Biochemist: Which surface does this 66-residue minibinder cover on its target, a resolvase/invertase-type recombinase catalytic domain-containing protein from Lachnospiraceae?

Target sequence: MILVLVEKAYGFIKSRKSEPVVIDMSAQMHEFAGLNGIDLLDVKVDRQGSYDYDRPKINELMEGLETGTYSLILIRDINDITRDREQQEEFLRQVRDYGGTVVSIYDGPIRIGDDEC

Starting binder: MSAEEIRRLYSRAIFAFSRSLFKEFKELLAERGIEYGDENDDLFTAYFRKRKPEFERLFYLAVALA

A model of the two together, with the target as the first chain:
Amino acid sequence: MILVLVEKAYGFIKSRKSEPVVIDMSAQMHEFAGLNGIDLLDVKVDRQGSYDYDRPKINELMEGLETGTYSLILIRDINDITRDREQQEEFLRQVRDYGGTVVSIYDGPIRIGDDEC
Amino acid sequence: MSAEEIRRLYSRAIFAFSRSLFKEFKELLAERGIEYGDENDDLFTAYFRKRKPEFERLFYLAVALA
Repeated sequence: MILVLVEKAYGFIKSRKSEPVVIDMSAQMHEFAGLNGIDLLDVKVDRQGSYDYDRPKINELMEGLETGTYSLILIRDINDITRDREQQEEFLRQVRDYGGTVVSIYDGPIRIGDDEC
Repeated sequence: MSAEEIRRLYSRAIFAFSRSLFKEFKELLAERGIEYGDENDDLFTAYFRKRKPEFERLFYLAVALA
């Protein structure tokens, strides 16, 4: 018997664009998950103007990871989390420390020290 | 301590501060019978920004004493 593990994920979108545009972004994440056998539980949309770590949607994302509800975080671009490179690295380190992985739907898994150069 | 080391410590510390402050903020809302929701996002960010200078003063004091 082959044990197949289905990875559970939460999506994160940073956008102030209109609802139809955001729905399309969410649909792209669901398509990516379906093509890769990922159980995408939900997609959180951060509509704030800040690109800093002062946003509650980031804290909510981390709380779900801490509880073990999911292990994958699907994003479009690491800059949607924060634009500060040191804070990007700290985010990735914390996700790893909770046993998770950050995956860009465009670029694949993001590793510690990967600053998207 | 190098500037690079201080920046890394700062990132860890402000990350922890944000998470702790978010829990505090949700408790403040709960005292008023309010469950956290999207309509409270901007208020939290304002609260964070109001509290950040105190965090930074304590952080850099701790670095100087180390």

Structural biologist: It covers two helical stretches of the target, Pro56 to Glu66 and Glu86 to Tyr98, plus the loop containing Tyr53 and Asp54. The surface is largely acidic, with nonpolar patches. The binder's first helix spans both stretches, while its second meets the loop, Pro56 and Lys57. All structures here are models, so every effect on binding is a prediction, not a measurement.

Biochemist: How does I6T/S11V compare with the start?

Structural biologist: It ranks better and becomes the running best. In the first helix, Ser11 lay against target Gln87, and Val11 also reaches Glu90, plausibly filling the space more fully. Position 6 has no lasting target contact either way, though the replacements aren't tested separately.

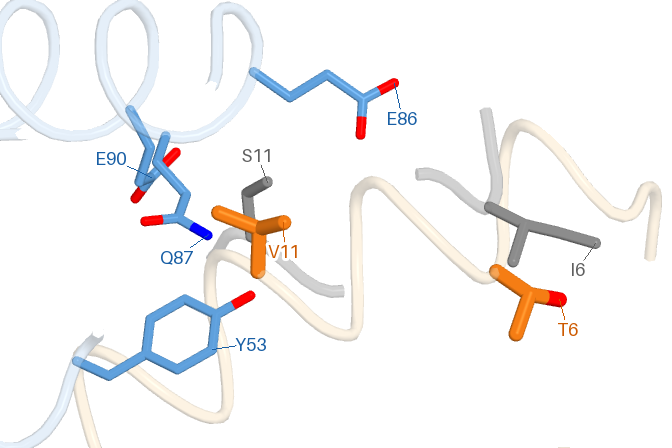
S11V and I6T, with target Tyr53, Glu86, Gln87 and Glu90 in blue, old side chains in gray and new ones in orange. In every panel, a dashed line is a polar contact in that particular model; the text counts only contacts that most of the models share.

Biochemist: What happens with R12N/R19I/Y36V?

Structural biologist: It ranks far worse, and the model cannot place it reliably. Binder Arg12 had a salt bridge to target Glu90, Arg19 touched Met62 and hydrogen-bonded to Gln94, and the loop residue Tyr36 only grazed the target. Removing positive charges facing an acidic surface is a likely cost.

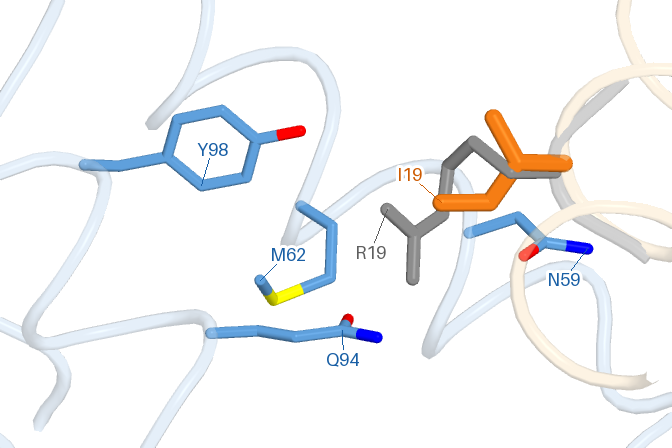
R19I overlaid on the earlier pose, with target Asn59, Met62, Gln94 and Tyr98.

Biochemist: And R12K/I14N/T45N?

Structural biologist: This candidate is predicted to improve binding, and all three replacements carry forward. Lys12 keeps the salt bridge to target Glu90 without arginine's closeness to the positive Arg93. Where Ile14 simply rested on target Tyr53, Asn14 hydrogen-bonds to Tyr53 and Asp54. In the second helix, Asn45 keeps threonine's hydrogen bond to target Gln48 but trades Asp54 for Pro56. Any of these could contribute.

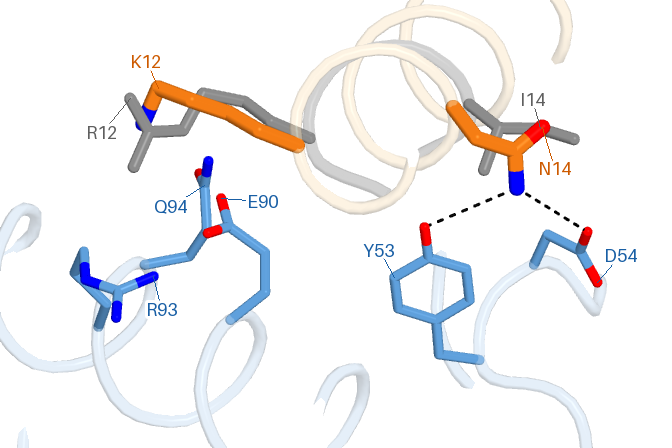
R12K and I14N, with target Tyr53, Asp54, Glu90 and Arg93.

Biochemist: Where does V11M/N45Y land?

Structural biologist: Computed binding goes down sharply. Met11 touches the same target residues as valine, while Tyr45 gives up target Gln48 for hydrogen bonds to Asp52 and Asp54. Elsewhere, binder Arg19 loses its salt bridge to target Glu66. The larger side chains may shift the binder, but the local contacts don't explain the drop.

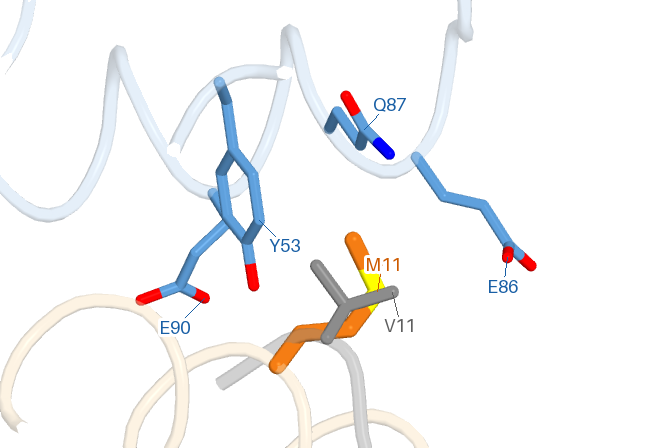
V11M, with target Tyr53, Glu86, Gln87 and Glu90.

Biochemist: What about K12R/R19Y?

Structural biologist: It ranks worse. Arg12 again sits near target Arg93. Tyr19 lies across target Asn59, Met62 and Glu63, but offers Glu66 a hydrogen bond where arginine made a salt bridge. Binder Val11 also loses target Tyr53 and Glu86. Poorer charge matching may be the cause.

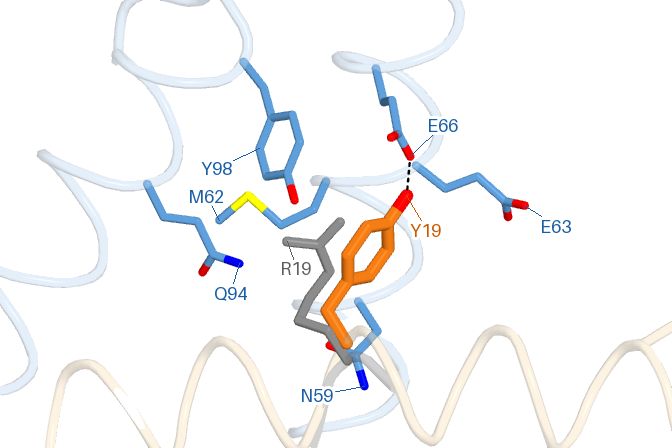
R19Y, with target Asn59, Met62, Glu63 and Glu66.

Biochemist: How does Y10V/F48V fare?

Structural biologist: The calculation strongly disfavors it. Binder Tyr10 brushed target Tyr53, and Val10 has no stable contact. In the second helix, Phe48 leaned on target Asp54, which Val48 hardly reaches. Binder Val11 also loses Tyr53, and Lys12 its salt bridge. Valine may be too short to support the target's loop.

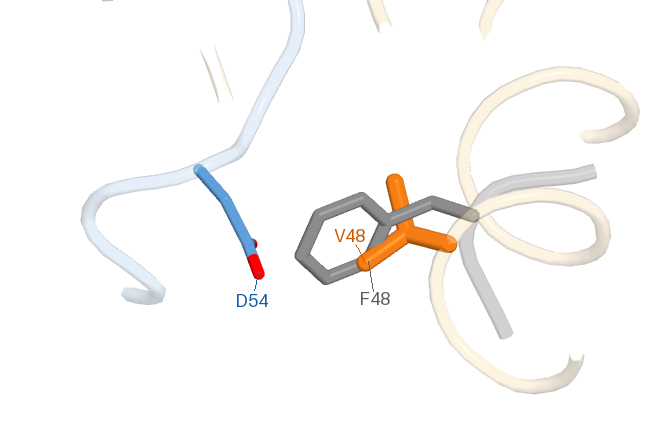
F48V, with target Asp54.

Biochemist: What does S18R/R19M/F22G do?

Structural biologist: It ranks far worse, with no dependable placement. Binder Ser18 hydrogen-bonded to target Asn59 and the Asp54 backbone, Arg19 paired with Glu66, and Phe22 covered Pro56, Asn59, Glu60 and Glu63. Arginine may crowd serine's spot, methionine has no charge, and glycine removes the ring and tends to destabilize helices.

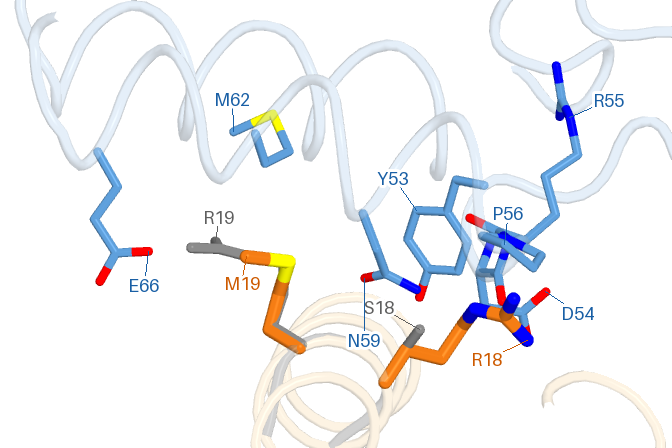
S18R and R19M overlaid on the earlier pose, with target Asp54, Asn59, Met62 and Glu66.

Biochemist: And K12E/Y36L?

Structural biologist: It is predicted to impair binding greatly. Glu12 puts a negative charge beside target Glu90, where lysine formed a salt bridge. Leu36 settles against target Glu60, which tyrosine only skimmed. The charge reversal is the likelier culprit, though it isn't isolated.

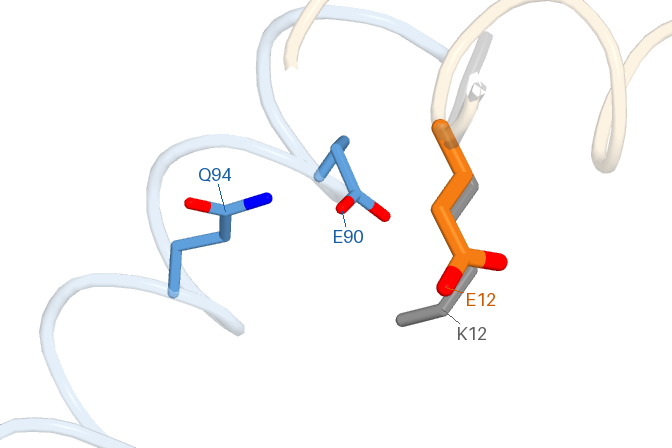
K12E, with target Glu90 and Gln94.

Biochemist: What comes of N14W/D38W/D42N?

Structural biologist: Computed binding falls a long way. Trp14 rests on target Tyr53 without asparagine's hydrogen bonds. In the second helix, Trp38 touches target Lys57 but cannot keep aspartate's salt bridge, and position 42 stays marginal to target Gln48. Binder Lys12 also loses its salt bridge. Bulk seems a poor substitute for these polar pairings.

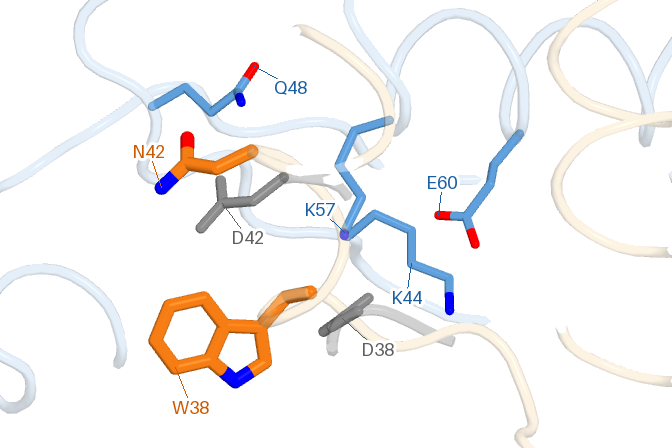
D38W and D42N, with target Gln48, Lys57 and Glu60.

Biochemist: How about K12P/D41E/L58A?

Structural biologist: This one ranks far worse, and its position on the target is uncertain. Proline removes the salt bridge to target Glu90 and probably distorts the first helix. Binder Asp41 touched target Pro56 and paired with Lys57, and glutamate keeps that charge on a longer arm. Binder Leu58 had no regular target contact, so alanine might affect the fold instead.

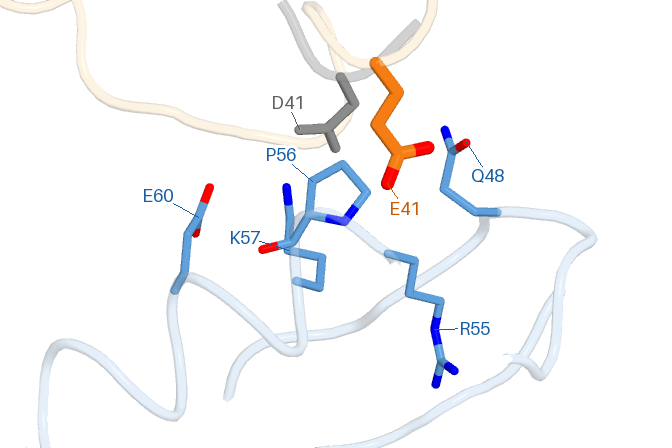
D41E overlaid on the earlier pose, with target Pro56, Lys57 and Glu60.

Biochemist: What is the outcome for R7Y/F48L?

Structural biologist: The calculation favors it, making it the running best. Arg7 had a salt bridge to target Glu86. Tyr7 still touches Glu86, and also lies against Asp84 and hydrogen-bonds to it, while neighboring binder Arg8 takes over the salt bridge. Leu48 keeps phenylalanine's contact with target Asp54. The wider coverage may outweigh the hydrogen bonds that binder Ser18 loses.

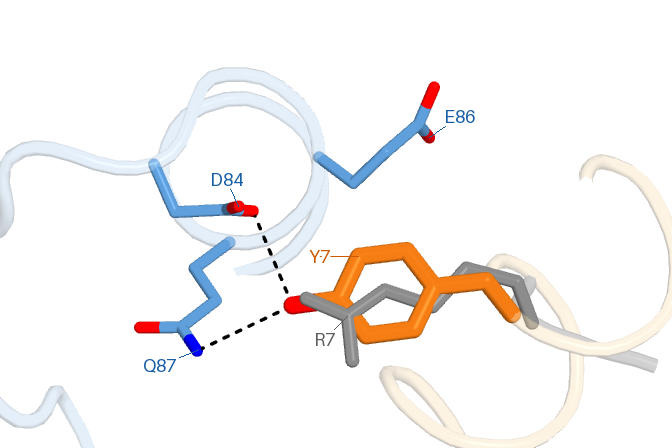
R7Y, with target Asp84, Glu86 and Gln87.

Biochemist: And V11S/N14I?

Structural biologist: It ranks far worse. Both positions return to their starting residues. Ser11 only grazes target Tyr53, Glu86, Gln87 and Glu90, against which valine sat closely, and Ile14 touches Tyr53 without hydrogen-bonding to the loop. That supports the value of Val11 and Asn14 together, without dividing the credit.

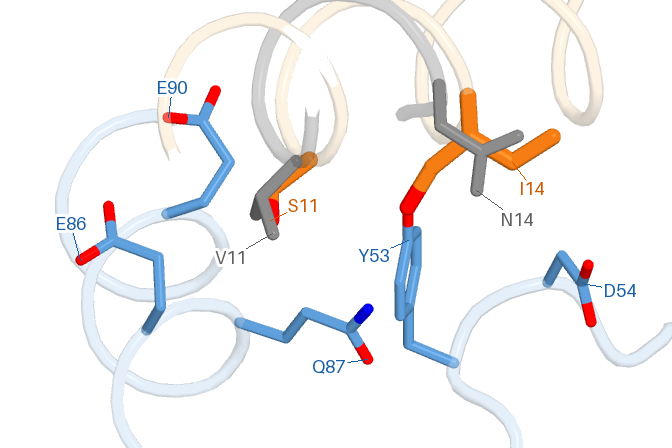
V11S and N14I, with target Tyr53, Asp54, Glu86, Gln87 and Glu90.

Biochemist: How does R8F/K26E/F44I come out?

Structural biologist: It is heavily disfavored by the calculation, and no trustworthy arrangement emerges. Binder Arg8 and Lys26 formed salt bridges with target Glu86 and Glu63, and Phe44 lay on Pro56. Phe8 is uncharged and Glu26 would face a like charge, which probably loosens the first helix's hold at both ends.

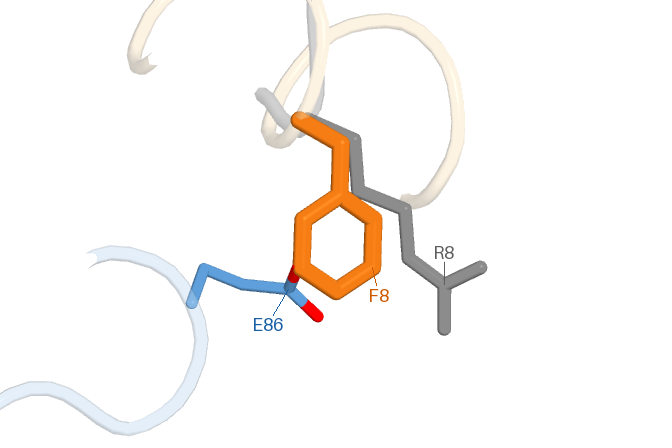
R8F overlaid on the earlier pose, with target Glu86.

Biochemist: What about N14M/F44V?

Structural biologist: Computed binding goes down. Met14 only brushes target Asp54, where asparagine hydrogen-bonded to it and to Tyr53. Val44 still touches target Pro56, as phenylalanine did. The lost hydrogen bonds are a plausible cause, consistent with the tryptophan and isoleucine candidates at position 14.

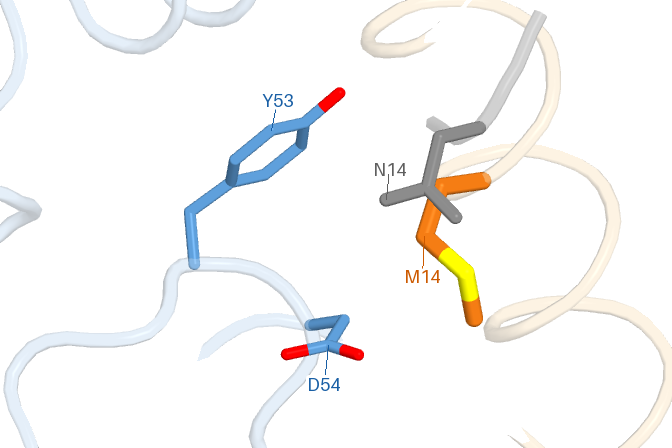
N14M, with target Tyr53 and Asp54.

Biochemist: Where does Y7F/R19K/F22H rank?

Structural biologist: Far worse, and the model finds no convincing way to dock it. Phe7 lacks the hydroxyl available for bonding to target Asp84. Lys19 keeps the charge that paired with target Glu66 but changes its reach and shape, and His22 offers target Pro56 a smaller, more polar ring. Each change is modest, and their effects can't be separated.

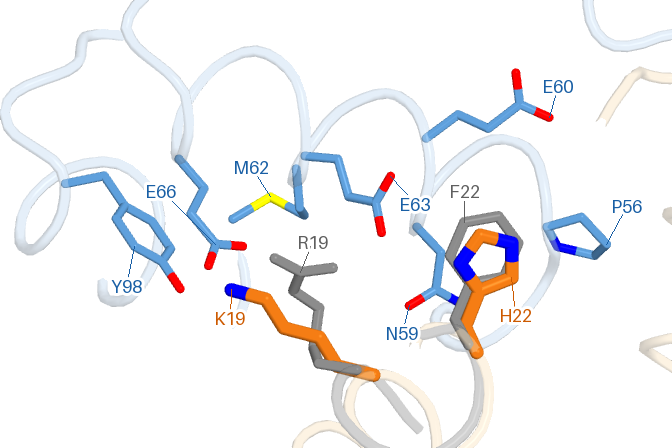
F22H and R19K overlaid on the earlier pose, with target Pro56, Asn59, Met62, Glu63 and Glu66.

Biochemist: And F22Y/L48M?

Structural biologist: It ranks about the same, so the running best stays. Of phenylalanine's target contacts, Tyr22 retains only Asn59, but binder Ser18 and Arg19 gain hydrogen bonds to that residue, perhaps compensating. Met48 touches target Asp54 just as leucine does.

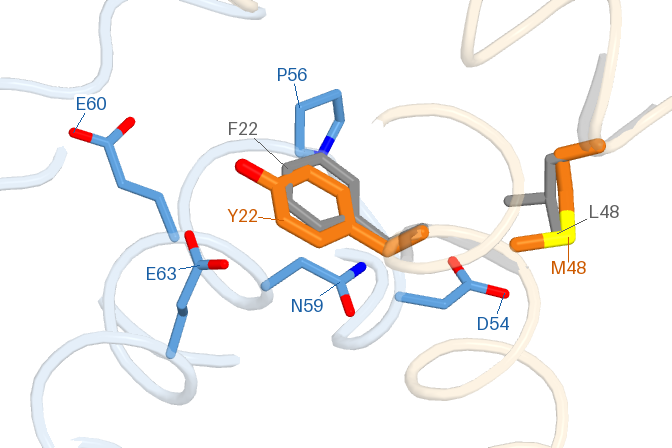
F22Y and L48M, with target Asp54, Pro56, Asn59, Glu60 and Glu63.

Biochemist: What happens with F15V/D41P/K52E?

Structural biologist: It is predicted to impair binding severely, and its placement is unresolved. Binder Phe15 sat among target Tyr53, Met62, Glu90 and Gln94, a space valine probably cannot fill. Pro41 removes the salt bridge to target Lys57 and may bend the second helix, while Glu52 reverses a charge that paired with target Asp54.

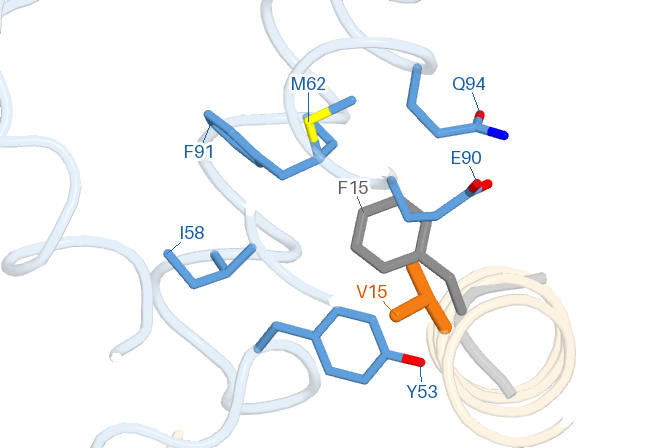
F15V overlaid on the earlier pose, with target Tyr53, Met62, Glu90 and Gln94.

Biochemist: How does F22L/K23Q/K26N do?

Structural biologist: It ranks far worse, with no reliable model of the complex. Binder Lys23 and Lys26 formed salt bridges with target Glu66 and Glu63, which neutral amides cannot do. Leucine also lacks the flat face that Phe22 laid across target Pro56 and its neighbors. Either loss could matter.

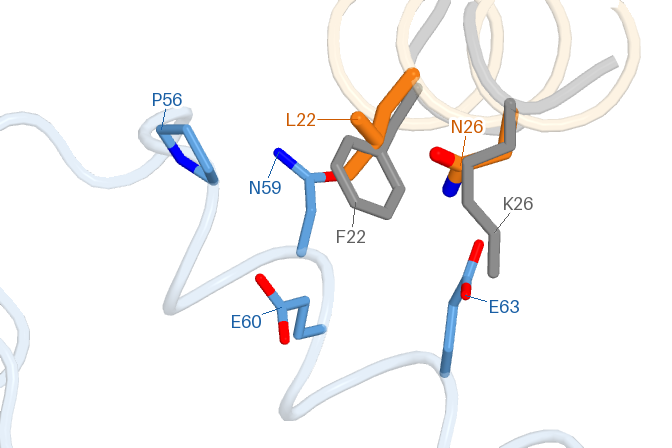
F22L and K26N overlaid on the earlier pose, with target Pro56, Asn59, Glu60 and Glu63.

Biochemist: And F15V/F22Q/D38W?

Structural biologist: The calculation disfavors it by a wide margin and cannot settle where it sits. The binder gives up the Phe15 ring by target Tyr53 and Met62, the Phe22 ring over Pro56, and Asp38's salt bridge to Lys57. That probably strips away much of the interface's center.

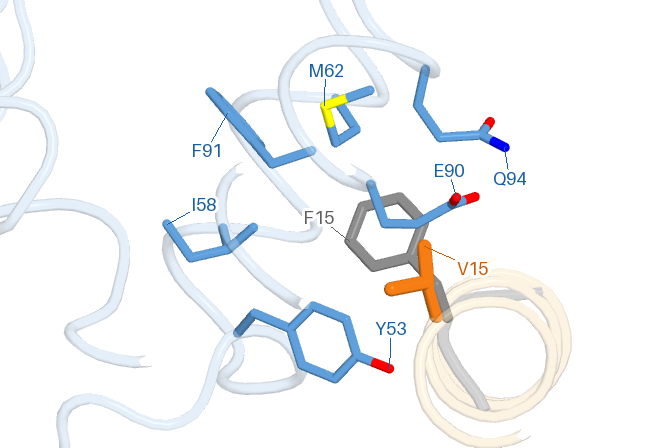
F15V overlaid on the earlier pose, with target Tyr53, Met62, Glu90 and Gln94.

Biochemist: Which design comes out best overall?

Structural biologist: The one carrying I6T/R7Y/S11V/R12K/I14N/T45N/F48L. It ranks far better than the start, and its predicted interface is confident.

Final binder: MSAEETYRLYVKANFAFSRSLFKEFKELLAERGIEYGDENDDLFNAYLRKRKPEFERLFYLAVALA

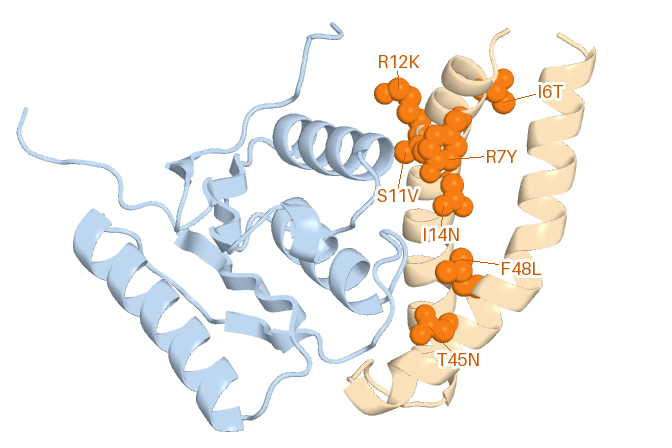
The whole final complex, with the target pale blue, the binder pale orange and side chains that differ from the start as orange spheres.

Biochemist: So what does this target want from a binder?

Structural biologist: The predictions favor a first helix with a nonpolar center: phenylalanine at 15 by target Tyr53 and Met62, phenylalanine or tyrosine at 22 by Asn59, and compact valine at 11. They favor asparagine at 14 for hydrogen bonds to the target's loop, and tyrosine at 7 to reach Asp84. Around these, binder Arg8, Lys12, Arg19, Lys23 and Lys26 meet target Glu86, Glu90, Glu66 and Glu63.

On the second helix, they favor Asp38 and Asp41 facing target Lys57, Phe44 and Asn45 against Pro56, and Lys52 by Asp54, with leucine or methionine at 48 beside it.

They argue against removing or reversing those charges, shrinking the central rings, making position 14 nonpolar, or putting proline or glycine into the helices. Since the replacements all come in groups, each single-position preference remains an inference.